Arginine is an awkward partner at an interface: its charged tip needs acids or hydrogen bond acceptors, while its stem suits nonpolar neighbors. This site on a GCN5-related N-acetyltransferase from Cyanophyceae sets a cluster of arginines beside hydrophobic surface, confronting an antibody Fv with both kinds of chemistry. All structures and binding outcomes here are computed, not measured.

Target: MLQVTYKTNLDNVDWHQMKSVLRADAFDNGRSHAQLKKSFENSYATCIAYADNQIIGTARVLSDGVCNAYIVDVWTLTIYRRQGIARTMMQIILEKLKGQHVYLTQVASYLFTAQDRLMANS

Starting Fv: VH: EVQLEESGPELVRPGTSVKISCKASGYTFIMLIYGWVKQRPGHGFEWIGDIDFIEMEITNNEKFRGKAILTADTSSSTAYMQLSSLTSEDSAVYFCARDTDDNVTLAYWGQGTSVTVSS VL: DIVLTQAAFSNPVTLGASASISCRSSKSLQHSKGITIRYWYLQKPGQSPQLLIYQSPNGESGAPDRFSGSGSGTDFTLRISRVEAEDVGVYYCAQMFHLTFTFGGGTKLEIK

Predicted starting complex, target first:
């Protein structure tokens, strides 16, 4: 079975590999590896998924930590989609956004305060 | 438990369009993947496509390119499929289906919507 | 471009005996990159399909332990031990590869 590791820090991230895999999977918007690094370092929260030390998924959050959070750069390498990787990254990120209004910009809509729902079910 | 309720039967004319709805119960609407499947007698099942809100990805069977358009309304927890340029070949039962929390796609199916195209 | 082929009818079985339903893929994905997921569905008369097995050999919620799946390469089998009258229906294999789904034509279970 596929073994996936999820990291929420940026320690030892290979930004050249990230650029290369995003470009190869047609998710590249022209950022250099240095610009990718800056984007992730300036994020309120991040999640990077790995399989065998290869970057296979990303998600990051733009937020002031108080009111509004925008989840961006949500991506899973195409050959690994539909295995719950994006869902897991989202769950990890949403835990950090408790009490904020969360937007997934790719849907272009107000999503919900998902953490309130998760907390109510616990 | 997320249950799927599909819209009722449609009797439509050739050359028109029809929009079928699939309403999901519950808060987790955007966390699930919703697919659409066509069933005609003697033709089995044909996968039309599915929509993944987290990945913002609509995956379509190439056979249905230009025929089926998948959309959704997150505020009403409803997925939609619009069929255009209807012909008798489009007369079928159309199912919506969703995955499980364990990422098993097309695991739970709605009751189906019958579409009949006649002149 | 993958086609899943099933015989239209199973070999008839008596109640309580075992039955096997075969599915053949037109292409082996054994050496392909990517994840292949395999499915078995049962559609009883007048009902929506119900998922029995995903990724052979696995059961799904609501499926009795009497159902098991096996196979590799191009040949897949659903085995039903101790067939019951309520098992009557059409069994479909299906496969997902590179985010696309393909269904077999269905096999009707026949009981003697």
């Amino acid at each position: 079975m596929l073994q996936v590791t999820y990291k929420t820090n940026l320690d030892n991230v290979d930004w050249h590999q990230m650029k290369s895999v995003l470009r190869a999977d047609a998710f590249d918007n022209g950022r250099s590896h240095a610009q990718l690094k800056k984007s992730f370092e300036n994020s309120y929260a991040t999640c990077i998924a790995y399989a065998d030390n290869q970057i296979i998924g990303t998600a990051r959050v733009l937020s002031d930590g108080v009111c509004n959070a925008y989840i961006v750069d949500v991506w899973t390498l195409t050959i690994y989609r539909r295995q719950g990787i994006a869902r897991t990254m989202m769950q990890i990120i949403l835990e950090k956004l408790k009490g904020q209004h969360v937007y997934l910009t790719q849907v272009a809509s107000y999503l919900f305060t998902a953490q309130d729902r998760l907390m109510a079910n616990s | 438990e997320v249950q799927l309720e599909e819209s009722g039967p449609e009797l439509v004319r050739p050359g028109t369009s029809v929009k079928i709805s699939c309403k999901a119960s519950g808060y987790t609407f955007i966390m699930l993947i919703y697919g659409w499947v066509k069933q005609r007698p003697g033709h089995g099942f044909e996968w039309i496509g599915d929509i993944d809100f987290i990945e913002m990805e609509i995956t379509n069977n190439e056979k249905f390119r230009g025929k089926a358009i998948l959309t959704a309304d997150t505020s009403s927890s409803t997925a939609y499929m619009q069929l255009s340029s209807l012909t008798s070949e489009d007369s079928a039962v159309y199912f919506c289906a969703r995955d499980t929390d364990d990422n098993v796609t097309l695991a739970y199916w709605g009751q189906g919507t019958s579409v009949t195209v006649s002149s | 471009d993958i086609v899943l082929t099933q015989a239209a009818f199973s070999n008839p079985v008596t109640l309580g005996a075992s039955a096997s339903i075969s599915c053949r893929s037109s292409k082996s994905l054994q050496h392909s990159k990517g994840i292949t997921i395999r499915y078995w569905y049962l559609q009883k008369p007048g009902q929506s399909p119900q998922l029995l097995i995903y990724q052979s050999p696995n059961g799904e919620s609501g499926a009795p332990d009497r159902f098991s799946g096996s196979g590799s390469g191009t040949d897949f089998t659903l085995r039903i031990s101790r067939v019951e009258a309520e098992d009557v229906g059409v069994y479909y294999c299906a496969q997902m590869f590179h985010l696309t789904f393909t269904f077999g034509g269905g096999t009707k279970l026949e009981i003697k």

H: and L: mark the antibody's heavy and light chains, and target residues have no prefix. Numbering is sequential along each chain. Initially, H:E57, H:D50 and H:D99 form salt bridges with R81, R82 and R87, respectively. Each variant is built on and compared with the working design, the best so far.

## Variant 1

What do H:I54H, H:M56N and L:I35D do?

Prediction: They make a far poorer predicted binder, with no reliable pose. H:I54 lay against A86 and R87, H:M56 against Q106 and V107, and L:I35 against Q83. Turning them all polar plausibly sacrifices too much packing.

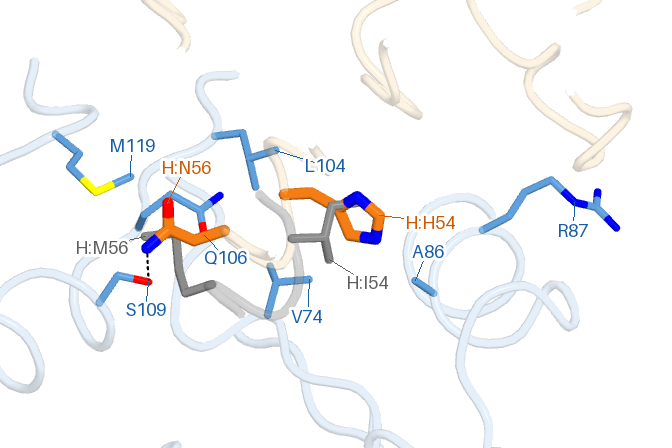
H:I54H and H:M56N near A86, R87 and Q106, with old side chains gray, new ones orange and target residues blue. These views use one predicted model apiece and draw its polar contacts as dashes; the discussion ignores those that don't recur across predictions.

## Variant 2

How about H:T28I, H:L32Y and H:I33V?

Prediction: This far better predicted binder becomes the working design. The new side chains only graze F112, R87 and R82, so the benefit may come from the shifted pose. H:D52 now rests against R82 and H:E55 hydrogen bonds to its backbone, although H:E57 loses its R81 salt bridge.

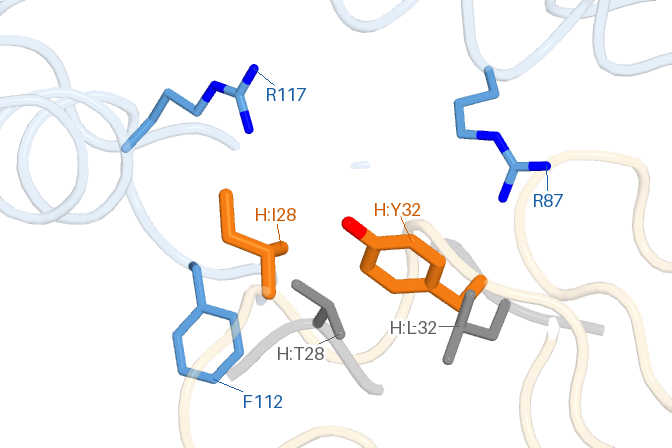
H:T28I and H:L32Y with R87 and F112.

## Variant 3

What follows from H:D99W, H:T105S and L:N58W?

Prediction: The result is a poorer predicted binder. H:W99 cannot keep the salt bridge to R87, a likely cost despite a new hydrogen bond from H:Y32. H:S105 loses a faint R82 contact, while L:W58 still meets M1.

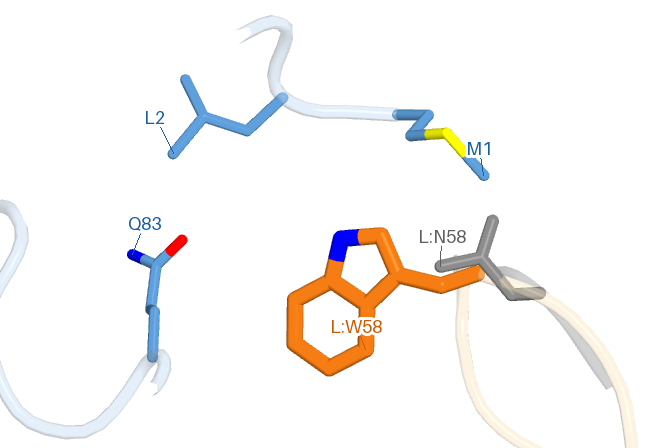
L:N58W with target residues M1, L2 and Q83.

## Variant 4

How do H:M31F, H:E55L and H:E57D fare?

Prediction: They yield a better predicted binder and are carried forward. H:L55 trades glutamate's hydrogen bonds for wider packing that takes in V74 and W75, plus a backbone hydrogen bond to Q106. H:D57 forms salt bridges with R81 and R82, which the longer acid only brushed. Either could explain the gain. H:F31 keeps its L94 contact but leaves M90 and Q91.

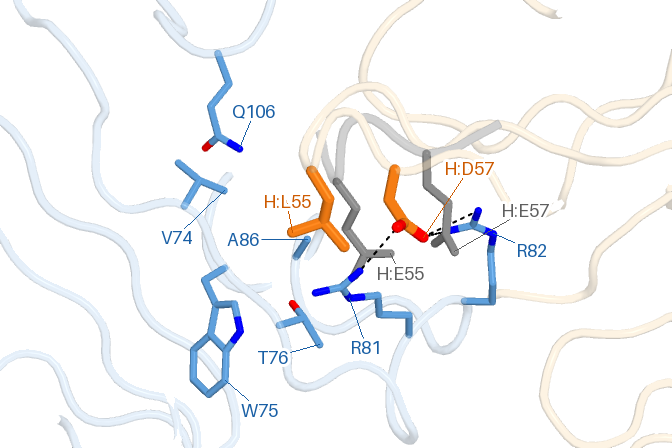
H:E55L and H:E57D with V74, W75, R81 and R82.

## Variant 5

What happens with H:V104G, L:M96L and L:F101S?

Prediction: The variant is a better predicted binder and takes over as the working design. None of the old residues held the target steadily. Now H:G104 hydrogen bonds to R82, backbone to backbone, perhaps because glycine allows a closer approach. L:L96 grazes R82, L:S101 has no lasting contact, and H:M56 gains Y110.

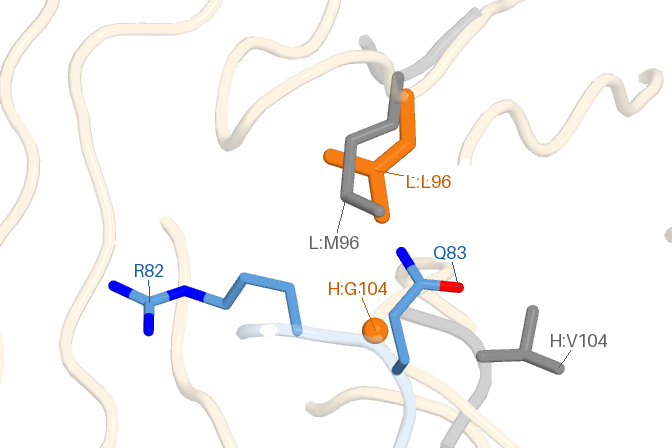
H:V104G and L:M96L near R82 and Q83, with the old binder overlaid on the new pose.

## Variant 6

Where do H:D99E, H:D102N and L:K33N lead?

Prediction: They lead to a poorer predicted binder. The edited sites explain little: the R87 salt bridge survives, H:N102 keeps its light contacts, and L:N33 just reaches I79. The cost may lie with H:D57, which loses its R81 packing and backbone hydrogen bond to R82.

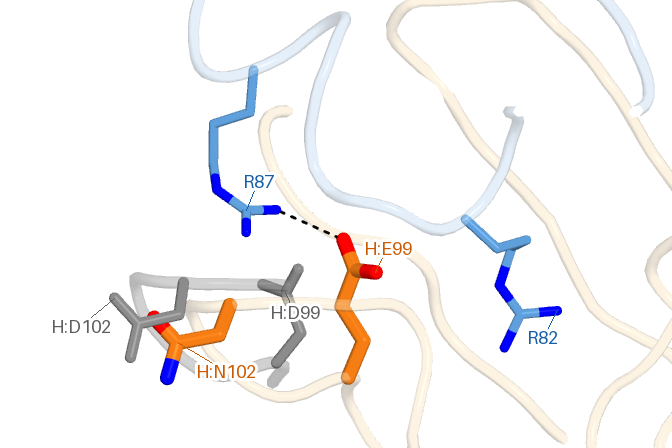
H:D102N and H:D99E with R82 and R87.

## Variant 7

What about H:I30L, H:Y32I and H:M56V?

Prediction: A far poorer predicted binder results, and it cannot be placed reliably. H:I30 only skimmed L104, so disturbing H:Y32 against R87, or H:M56 against Q106, V107 and Y110, seems the likelier cause.

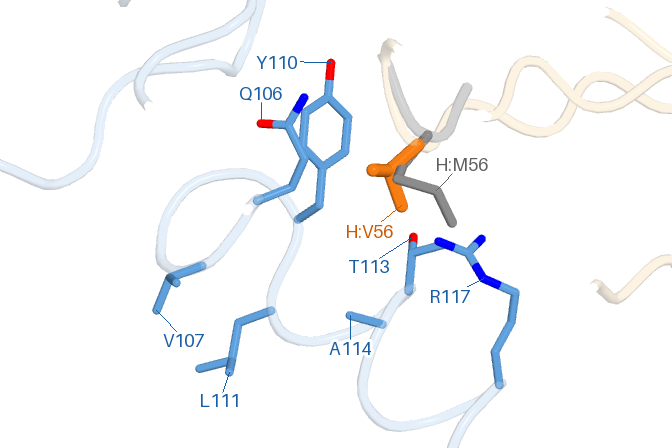
H:M56V with Q106, V107 and Y110.

## Variant 8

What comes of H:I30V, H:D57H and L:L96V?

Prediction: This is a far poorer predicted binder. H:V30 gains V107 and L:V96 slips off R82, but the probable cause is H:H57, which gives up the salt bridges to R81 and R82.

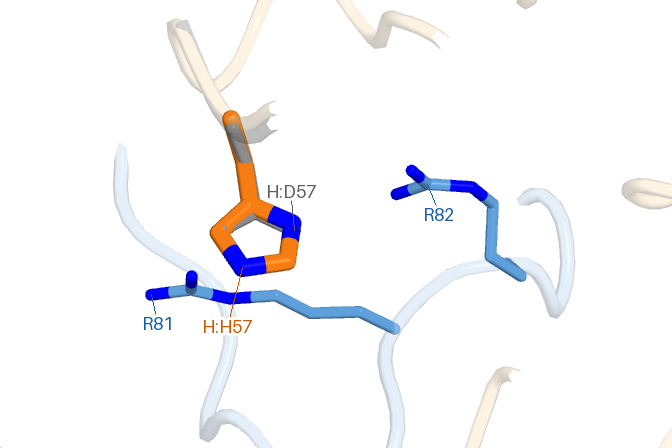
H:D57H near R81 and R82, with the old binder overlaid on the new pose.

## Variant 9

How do H:M56G, H:D99E and L:K33N combine?

Prediction: They give a comparable predicted binder, and the working design stays. Glycine gives up methionine's packing, and H:D57 loses its hold on R82. H:E99 still pairs with R87, and L:N33 brushes I79. New packing, including H:F53 against Y110, may compensate.

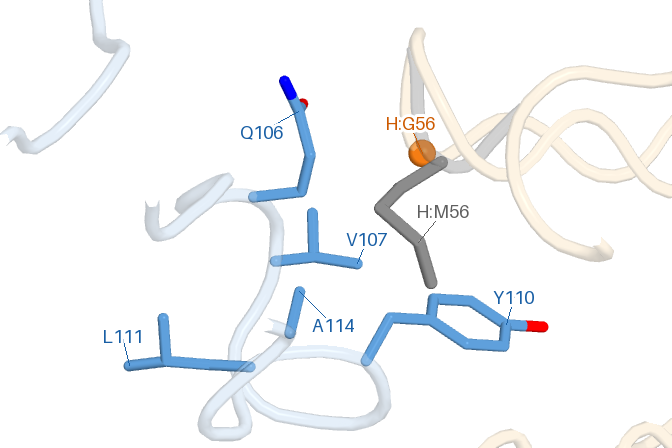
H:M56G with Q106, V107 and Y110.

## Variant 10

What is the effect of H:Y32R, H:F53I and H:D57F?

Prediction: Together they make a far poorer predicted binder. H:R32 puts positive charge beside R87, and H:F57 lies against R81 without aspartate's salt bridges, suggesting an electrostatic penalty. H:I53 keeps a faint V107 contact.

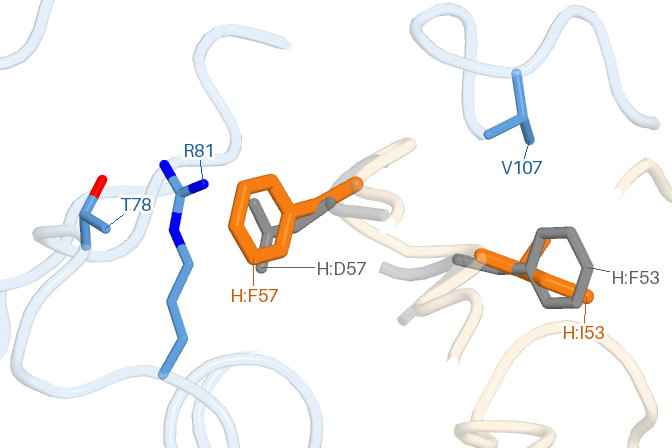
H:D57F and H:F53I near R81 and V107, with the old binder overlaid on the new pose.

## Variant 11

How do H:I30Y, H:I51F and L:I37D play out?

Prediction: The variant is a poorer predicted binder. H:Y30 reaches L118, while H:F51 and L:D37 remain marginal contacts. The shifted pose breaks backbone hydrogen bonds from H:D101 to R87 and H:G104 to R82, which may outweigh the new packing.

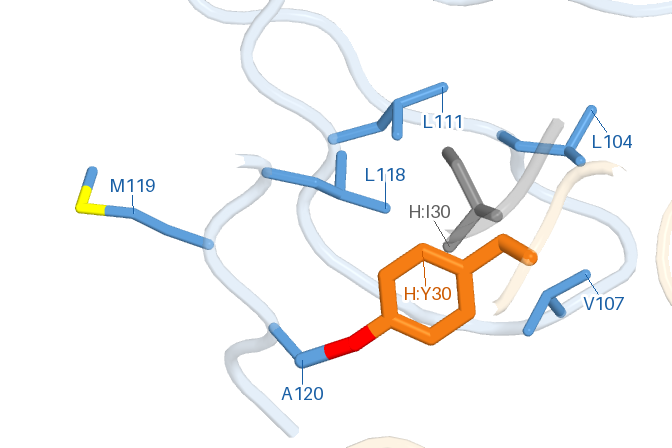
H:I30Y with L104, V107 and L118.

## Variant 12

What if the edits are H:D57E, L:I37P and L:L99F?

Prediction: The Fv becomes a far poorer predicted binder. H:E57 keeps the salt bridges but loses the backbone hydrogen bond to R82. L:F99 moves from R81 and R82 to T78, and L:P37 loses touch. Preserving charge is apparently not enough.

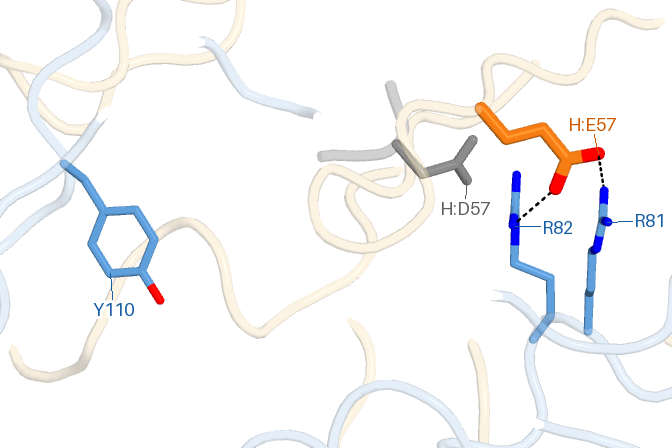
H:D57E with R81, R82 and Y110.

## Variant 13

What do H:F31N, H:D52A and H:D101E bring?

Prediction: They produce a far poorer predicted binder with no dependable pose. Removing the ring that met L94 and the acid that paired with R82 could both hurt. H:D101 held R87 through its backbone, so its part is unclear.

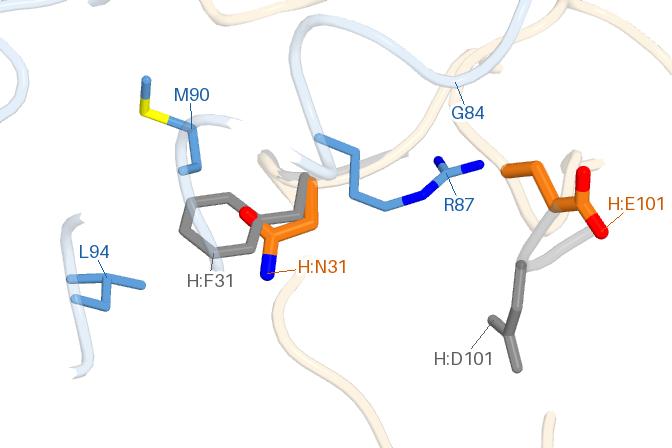
H:F31N and H:D101E near R87 and L94, with the variant overlaid on the earlier pose.

## Variant 14

How does the Fv respond to H:F31Y, H:D50F and H:L55F?

Prediction: It is a far poorer predicted binder, and its pose is uncertain. H:F50 cannot replace the salt bridge to R82, and the larger side chains might crowd L94 or the surface around V74.

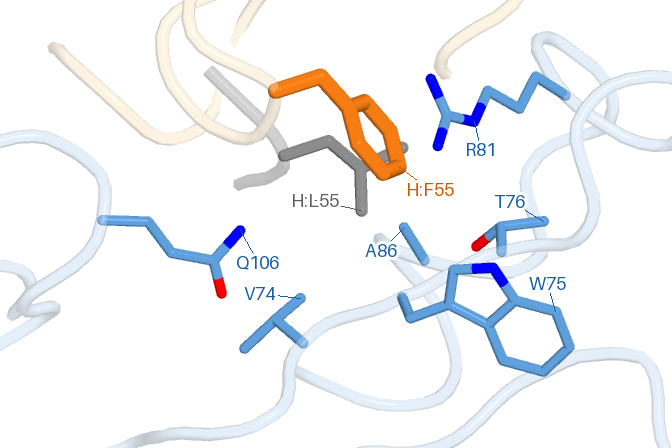
H:L55F with V74, W75 and T76.

## Variant 15

And H:I54S, H:L55F and L:L99Y?

Prediction: These give a far poorer predicted binder. H:S54 abandons the packing against A86, R87 and M90, and H:F55 loses V74. New hydrogen bonds, from H:S54's backbone to Q106 and from L:Y99 to T78, seem unable to repay that.

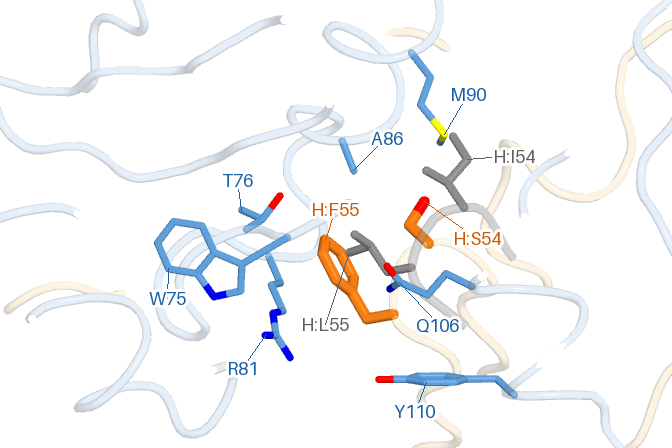
H:L55F and H:I54S with W75, A86 and M90.

## Variant 16

What changes with H:I51H, H:T59D and L:I37W?

Prediction: The outcome is a poorer predicted binder. H:D59 turns a hydrogen bond with R82 into a salt bridge, L:W37 settles against Q83, and H:H51 loses a faint contact. However, L:L99 comes away from R81 and R82, possibly outweighing the gains.

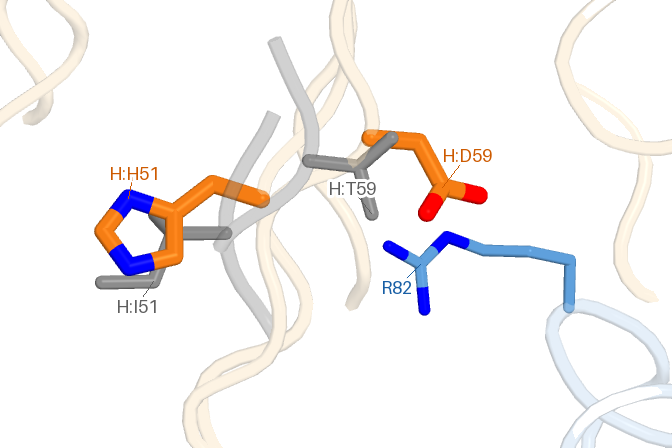
H:T59D and H:I51H with R82.

## Variant 17

How do H:L55I, H:I58L and H:D102S compare?

Prediction: The variant is a similar predicted binder and is not kept. H:I55 loses A86 and Q106 but retains V74, W75, T76 and R81, which may suffice. The other edited positions touch the target only lightly, before and after.

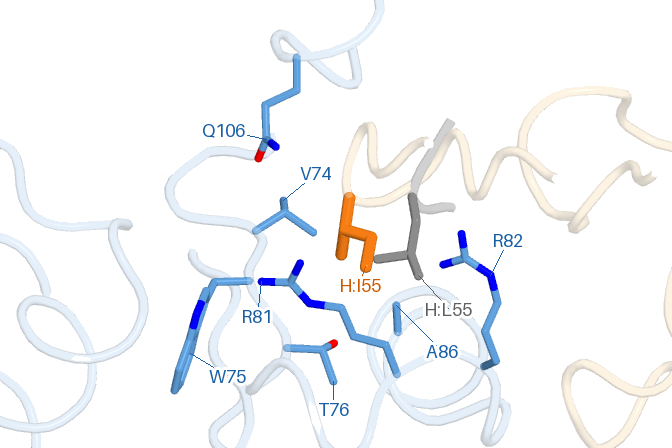
H:L55I with V74, W75, T76 and R81.

## What this target wants

Variant 5 is best overall, a far better predicted binder than the start. It carries H:T28I, H:M31F, H:L32Y, H:I33V, H:E55L, H:E57D, H:V104G, L:M96L and L:F101S.

Final Fv: VH: EVQLEESGPELVRPGTSVKISCKASGYIFIFYVYGWVKQRPGHGFEWIGDIDFILMDITNNEKFRGKAILTADTSSSTAYMQLSSLTSEDSAVYFCARDTDDNGTLAYWGQGTSVTVSS VL: DIVLTQAAFSNPVTLGASASISCRSSKSLQHSKGITIRYWYLQKPGQSPQLLIYQSPNGESGAPDRFSGSGSGTDFTLRISRVEAEDVGVYYCAQLFHLTSTFGGGTKLEIK

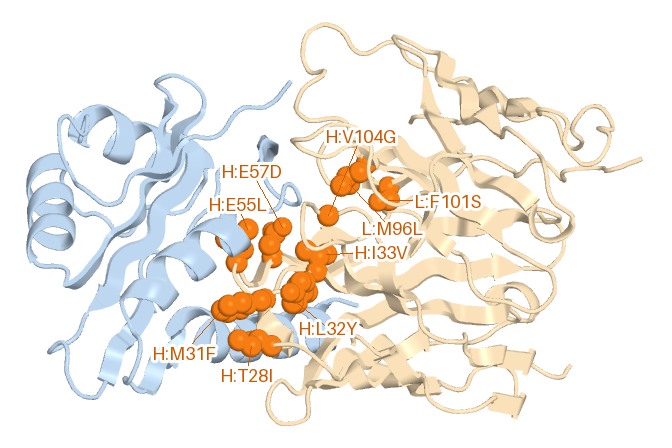
The final complex, with the target pale blue, the binder pale orange and changed side chains as orange spheres.

Because edits came in groups, each position's role is an inference. The predictions favor aspartates facing the arginines: H:D50, H:D52 and H:D57 around R82, with H:D57 also reaching R81, and H:D99 at R87. Backbone hydrogen bonds add to these, from H:F31, H:T100 and H:D101 to R87 and from the small H:G104 to R82.

They also favor nonpolar packing alongside the charges: aliphatic H:I54 and H:L55 over A86, M90 and V74, aromatic H:F31 and H:Y32 against L94 and R87, and L:L99 along R81 and R82. H:M56 appears dispensable in at least one setting.

They disfavor removing those acids, placing positive charge beside R87, making H:I54 polar, or putting rings in place of H:L55 or L:L99. A new contact is expected to help only if the surrounding interface does not lose more in exchange.